Biochemist: A lone tryptophan marks the strand at this site on the bacterial UPF0102 protein A3G24_03390. How does a 78-residue minibinder fit there?

Target: MNRRGEAAESLAAAFLQARGLTVTERNYRCRFGEIDIVARDGATLVFVEVRRRKSDAFGGPAESITAAKRAKIIRAARHYLSRRRSAPPCRFDAVLIHGEPPRIEWIRNAFGE

Starting binder: MAKKKERERERVSDKELIKLFLFAVKYARDEFKKSDNPDEKEEIKEEMKYLMDQIFSLLEEEEREEEESRRRRRRRRR

A model of the two together, with the target as the first chain:
């Protein structure tokens, strides 16, 4: 039983840090939705959705984040931003993790605006 | 291009996976030290065990591939 999910979030956070981002928060939850990882890429806030699949297949419908899920992430991001003194530029990324051993794909600007 | 951000996709190579798993273990250890929640600490420990198992599995796979490559080169030198 893993309440933080599988090791997927830890792997995604480590990957993002290896790529130069600073992970500031994980598992942000509010009444509107959830954000798996909040990170900074320089001055830009990055809201990251982590997706884990056991199969080795990349792409396809499972890779796509549904419109309903995107709306929840965006609402949660707006709530996160409302608690800050300023609203920096932001974007929404996805980290896709597939297979055993896990393979990683990073999609910058996966959705949003 | 300034306001419209382009979608960019990057895949981590197999060569980089072991390094990345090592970074993931270090990150998990830091989270373990920060946590005051015993249930969260136990979950982080399970994550670290999983990551270490993946590292060992990848090291074994890398060793087998390297040995196979050496055997191919020896056969071709004739």
């Amino acid at each position: 039983m893993n309440r933080r999910g599988e090791a997927a979030e830890s792997l995604a956070a480590a990957f993002l840090q290896a790529r130069g981002l600073t992970v500031t928060e994980r598992n942000y939850r509010c009444r509107f939705g959830e954000i798996d990882i909040v990170a900074r890429d320089g001055a830009t806030l990055v809201f990251v959705e982590v997706r884990r699949r056991k199969s080795d297949a990349f792409g396809g419908p499972a890779e796509s984040i549904t419109a309903a899920k995107r709306a929840k992430i965006i609402r949660a991001a707006r709530h996160y931003l409302s608690r800050r003194r300023s609203a920096p530029p932001c974007r929404f990324d996805a980290v896709l993790i597939h297979g055993e051993p896990p393979r990683i794909e990073w999609i910058r600007n996966a959705f949003g605006e | 291009m300034a306001k419209k951000k382009e979608r960019e996709r990057e895949r981590v190579s197999d060569k980089e996976l072991i390094k990345l798993f090592l970074f993931a273990v270090k990150y998990a250890r830091d989270e373990f030290k920060k946590s005051d929640n015993p249930d969260e600490k136990e979950e982080i420990k399970e994550e670290m065990k999983y990551l270490m198992d993946q590292i060992f599995s990848l090291l074994e796979e890398e060793e087998r591939e390297e040995e196979e490559s050496r055997r191919r080169r020896r056969r071709r030198r004739r």

Structural biologist: A short binder strand pairs with the target strand carrying W106, while two binder helices cover the neighboring helix and loop. Nothing here has been made or assayed, so structures and binding effects alike are predictions.

Biochemist: What does R9I/D14A do, in the binder's strand and first helix?

Structural biologist: It is predicted to be damaging. R9 forms salt bridges with target E63 and E105, and D14 with target R103. Neither replacement is charged, which may explain the loss, but the mutant cannot be placed reliably and either mutation could be responsible.

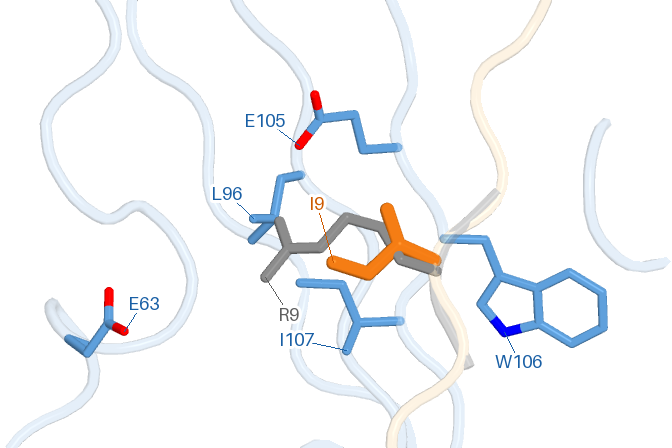
R9I near target E63, E105 and I107, with the old side chain gray, the new one orange and target residues blue. Dashes in these pictures mark polar contacts in a single prediction; the text counts only contacts that most of the models share.

Biochemist: And R11I, further along the strand?

Structural biologist: It is predicted to be tolerated. Arginine rests against target F58, whereas isoleucine leans on target E105, which loses its close packing with binder R9. The exchange brings no apparent gain, so the starting binder remains the working design.

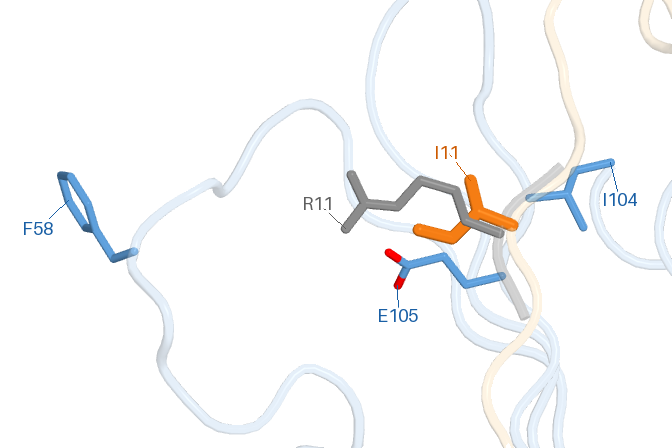
R11I with target F58, I104 and E105.

Biochemist: What about K5Q, in the loop before the strand?

Structural biologist: It ranks about the same. Lysine hydrogen-bonds to the backbone of target C90 and lies against target N109. Glutamine only grazes N109, suggesting that those contacts contribute little.

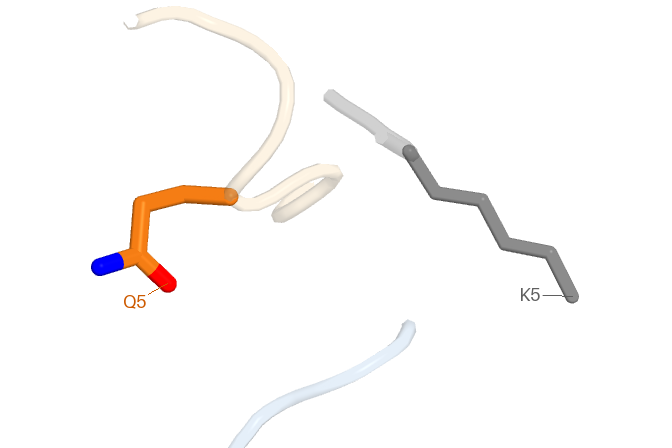
K5Q, with the old binder laid onto the new pose and no target residue close enough to draw.

Biochemist: How does E16R/Y27Q fare in the first helix?

Structural biologist: It is expected to reduce affinity sharply. E16 pairs with target R19, and Y27 covers target A13 and Q17. Arginine could repel R19, and glutamine lacks tyrosine's broad ring, but without a dependable pose both explanations are tentative.

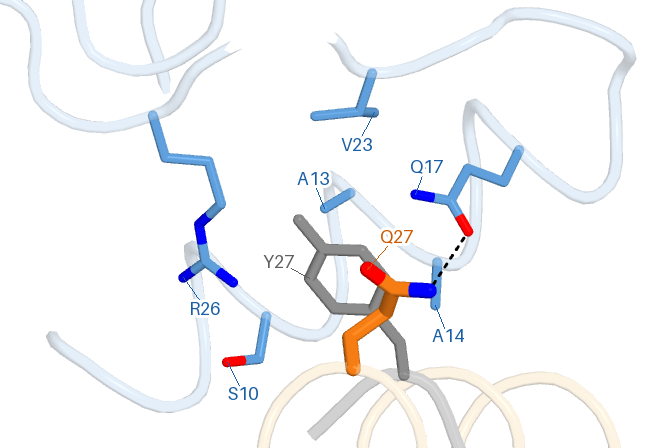
Y27Q with target A13, A14 and Q17.

Biochemist: What happens with K5G/F21Y?

Structural biologist: The pair is computed to be neutral. Glycine keeps only a glancing contact with target N109. Tyrosine preserves phenylalanine's contacts with target L11 and P102 and adds a hydrogen bond to the P102 backbone, without a net benefit here.

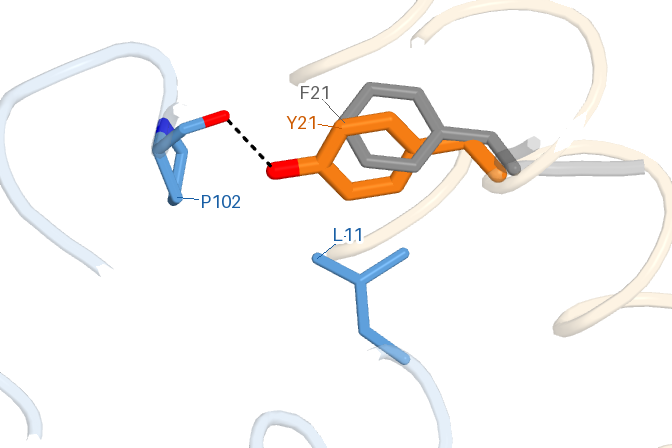
F21Y with target L11 and P102.

Biochemist: And E6Q/E10A, in the loop and strand?

Structural biologist: That mutant ranks worse. E6 makes a backbone hydrogen bond to target N109, while E10 pairs backbones with target W106 and forms a salt bridge with target R19. Only the salt bridge needs a glutamate, making its loss a plausible cause, though the pose is too uncertain to tell.

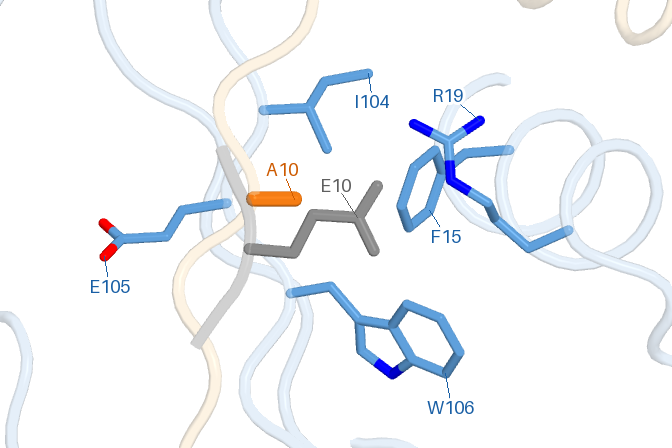
E10A near target R19 and W106, with the mutant laid onto the earlier design's pose.

Biochemist: What does R9Q/F21L give?

Structural biologist: It is predicted to bind about as well as the working design. Glutamine replaces the salt bridges to target E63 and E105 with a hydrogen bond to E105, so a positive charge seems dispensable here. Leucine keeps target L11 but loses target P102. Binder L17 and A24 reach target L11 and S10 respectively, perhaps compensating.

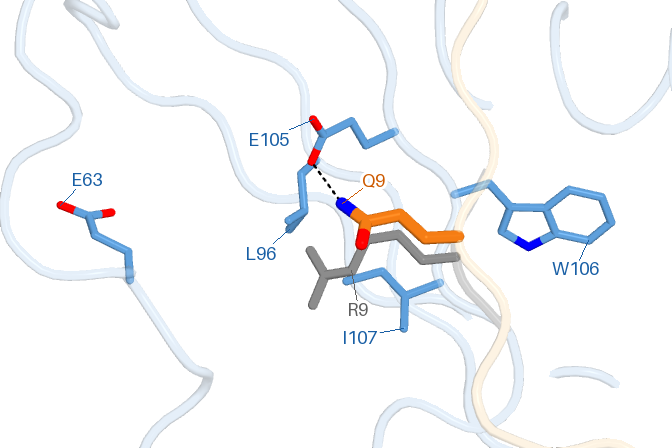
R9Q with target E63, E105 and I107.

Biochemist: In the second helix, what about E43D/Q54L?

Structural biologist: It ranks level with the working design. Aspartate turns a packing contact with target R3 into a salt bridge, and leucine extends from target P102 to P101. Binder E61 gains a salt bridge to target R103, but binder E47 loses its hydrogen bond to target S10 and other packing loosens, so the changes may cancel.

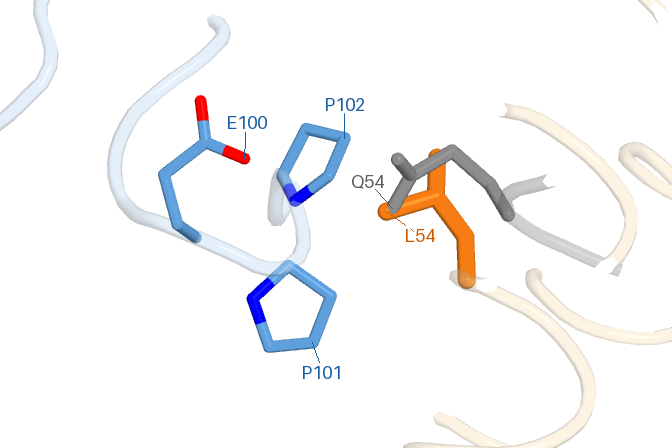
Q54L with target E100, P101 and P102.

Biochemist: And Q54N alone?

Structural biologist: This mutation is predicted to be tolerated. Asparagine also touches both target prolines, P101 and P102. The position seems to accept polar and nonpolar side chains alike, and the working design stays unchanged.

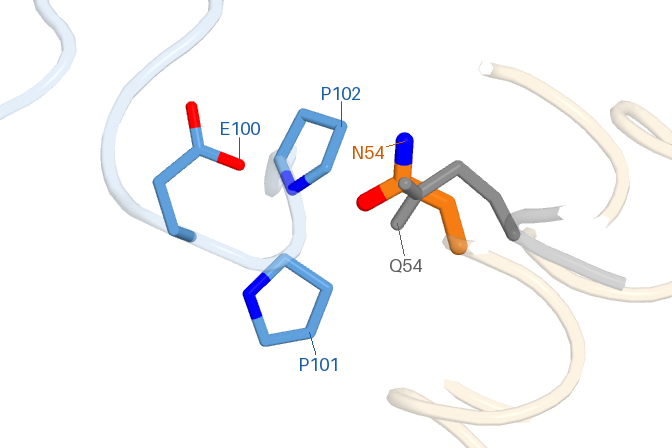
Q54N with target E100, P101 and P102.

Biochemist: What does L20V do in the first helix?

Structural biologist: It is predicted to bind better, and becomes the working design. Leucine contacts target L11, A14, F15 and I104, whereas valine keeps just A14 and F15. Elsewhere, binder E61 pairs with target R103 and binder Y27 leaves target Q17. The smaller side chain may let the helix settle more comfortably, although the contacts alone don't explain the gain.

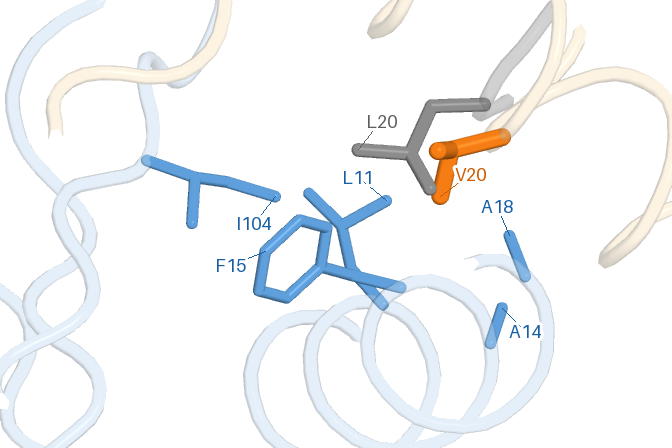
L20V with target L11, A14, F15 and I104.

Biochemist: On that background, how does E16F/F23G do?

Structural biologist: It is expected to leave affinity about unchanged. Phenylalanine at 16 trades the salt bridge to target R19 for packing against target F15, A18 and R19. Glycine at 23 gives up most of the old ring's contact with target A14 and Q17. New hydrophobic contact at one position may offset the loss at the other.

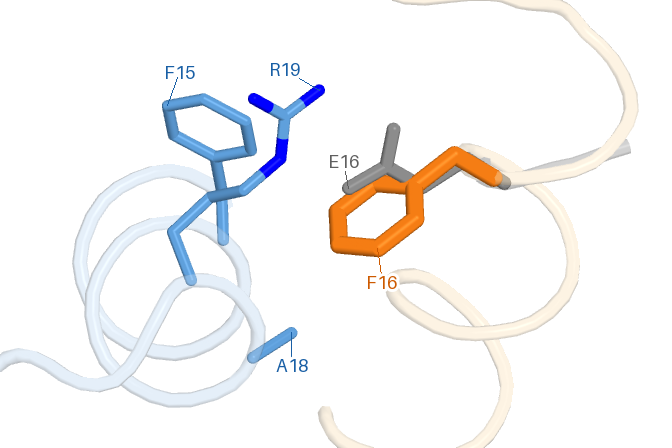
E16F with target F15, A18 and R19.

Biochemist: What about R7A/E47M, in the loop and second helix?

Structural biologist: These mutations are computed to be neutral together. Arginine lies against target I107, which alanine merely brushes, and binder E6 loses its backbone bond to target N109. Methionine exchanges the hydrogen bond to target S10 for contact with target A7, while binder L51 reaches target L11. Neither original side chain looks essential.

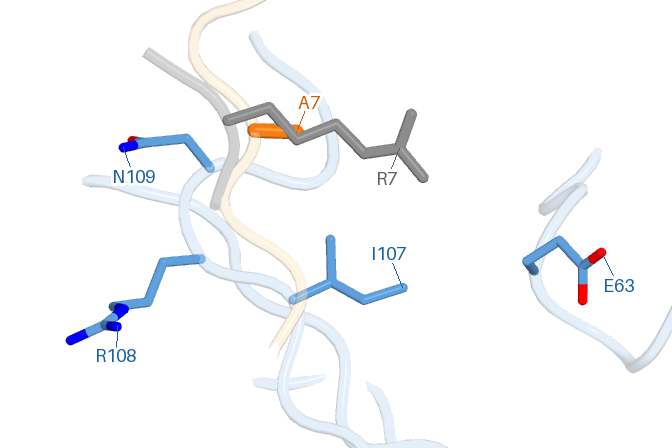
R7A with target I107, R108 and N109.

Biochemist: And R7H/Y50D?

Structural biologist: That combination is computed to be unfavorable. Histidine shifts from target I107 to A110, and binder E6 again loses its bond to target N109. Y50 rests on target A7, whereas aspartate finds no lasting partner. Since the E6 bond also disappears in the neutral R7A/E47M mutant, losing the tyrosine is a reasonable suspect, though histidine may contribute.

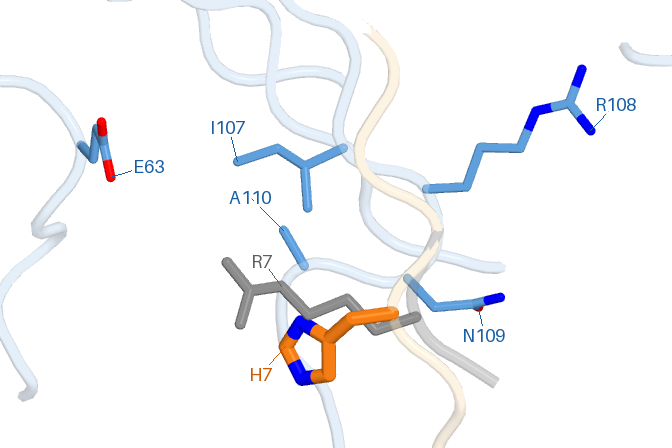
R7H with target I107, N109 and A110.

Biochemist: How does R7I/F23M compare?

Structural biologist: It is expected to enhance affinity substantially, and both mutations join L20V in the working design. Isoleucine only skims target I107 through A110. Methionine moves from the ring's place on target A14 and Q17 to A18, while binder Y27 gains A14 and Q17 and binder E47 reaches target A7. Flexible methionine may make room for Y27, but neither mutation is isolated.

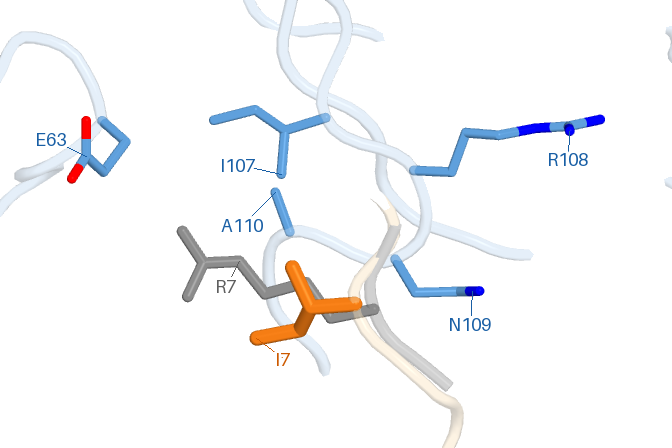
R7I with target I107, R108, N109 and A110.

Biochemist: What comes of R11Y/L17I, in the strand and first helix?

Structural biologist: It is predicted to bind worse. Tyrosine removes a positive charge near target R103 and hydrogen-bonds to target E105, both seemingly helpful. Isoleucine keeps leucine's contact with target I104 but loses R103. Its branching close to the backbone may suit this helix less well, though the cause is unresolved.

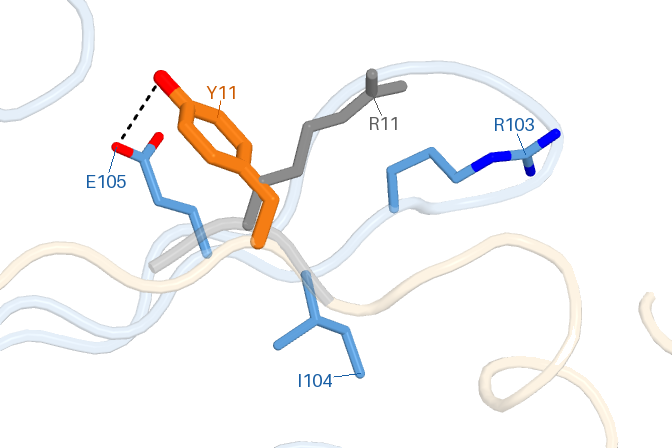
R11Y with target R103, I104 and E105.

Biochemist: And F21Y/S57E, one in each helix?

Structural biologist: The pair is predicted to be advantageous and enters the working design. Tyrosine keeps target L11 and replaces packing against target P102 with a hydrogen bond to its backbone. Glutamate contacts target P101 as serine does, and binder E61 joins it there. F21Y is neutral alongside K5G, so the gain could depend on S57E or on the changed background.

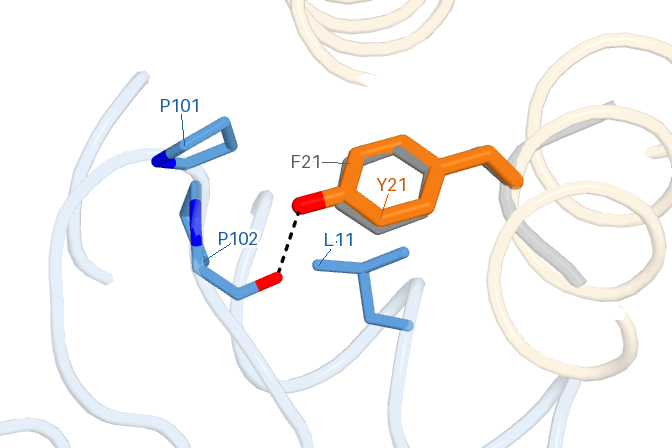
F21Y with target L11, P101 and P102.

Biochemist: What does D14A/Y27R do in the first helix?

Structural biologist: It ranks far worse. Alanine gives up the salt bridge to target R103. Arginine hydrogen-bonds to target Q17 but loses the ring's packing against target A14 and Q17. Binder E47, Y50 and L51 also lose their hold on target S10, A7 and L11, suggesting that the helices shift. Every mutant altering D14 or Y27 fares worse, although each carries a second mutation.

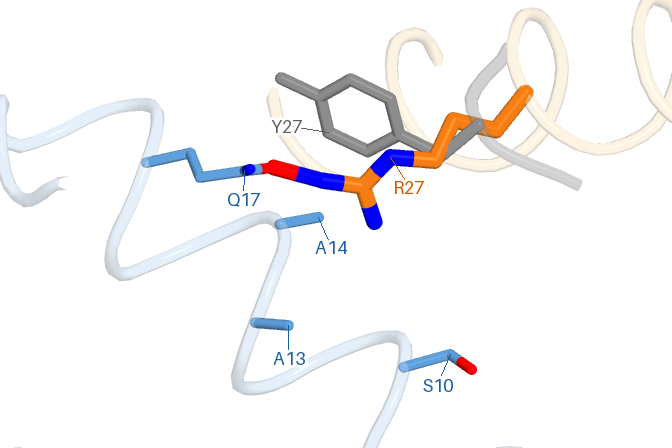
Y27R with target A13, A14 and Q17.

Biochemist: Which design is best overall?

Structural biologist: R7I/L20V/F21Y/F23M/S57E, which ranks far better than the start and has a confidently predicted interface.

Its sequence: MAKKKEIERERVSDKELIKVYLMAVKYARDEFKKSDNPDEKEEIKEEMKYLMDQIFELLEEEEREEEESRRRRRRRRR

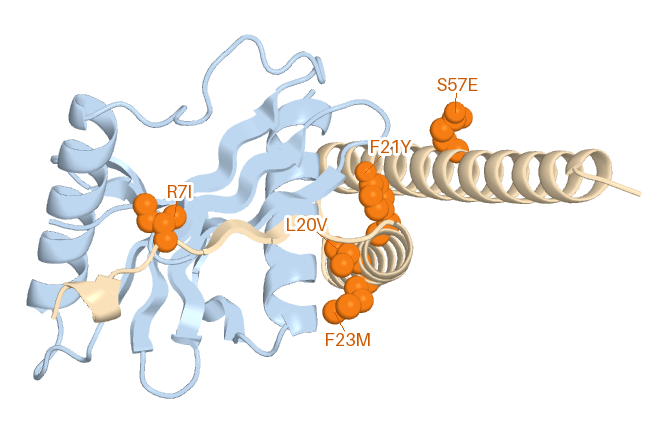
The final complex, with the target pale blue, the binder pale orange and side chains that differ from the start as orange spheres.

Biochemist: So what does this target want from a binder?

Structural biologist: The predictions favor backbone pairing of binder E8, E10 and V12 with target R108, W106 and I104, surrounded by acidic side chains. Binder E8 meets target R108, E10 and E16 meet target R19, and D14 and E61 meet target R103. At binder position 9, arginine or glutamine can serve target E105.

Against the target helix, they favor a small hydrophobic valine at binder position 20, beside target A14 and F15, with flexible M23 and aromatic Y27 further along and L17 against target R103 and I104. Binder Y21 and L51 cover target L11, Y50 covers target A7, and Q54, E57, L58 and E61 gather around target P101. Binder positions 5 and 54 look permissive.

The changes to avoid appear to be removing the acids at binder positions 10 and 14, placing a positive charge opposite target R19, and replacing Y27 or Y50 with nonaromatic polar residues, though all these cautions rest on paired mutations. An added hydrogen bond or salt bridge does not by itself ensure better predicted binding.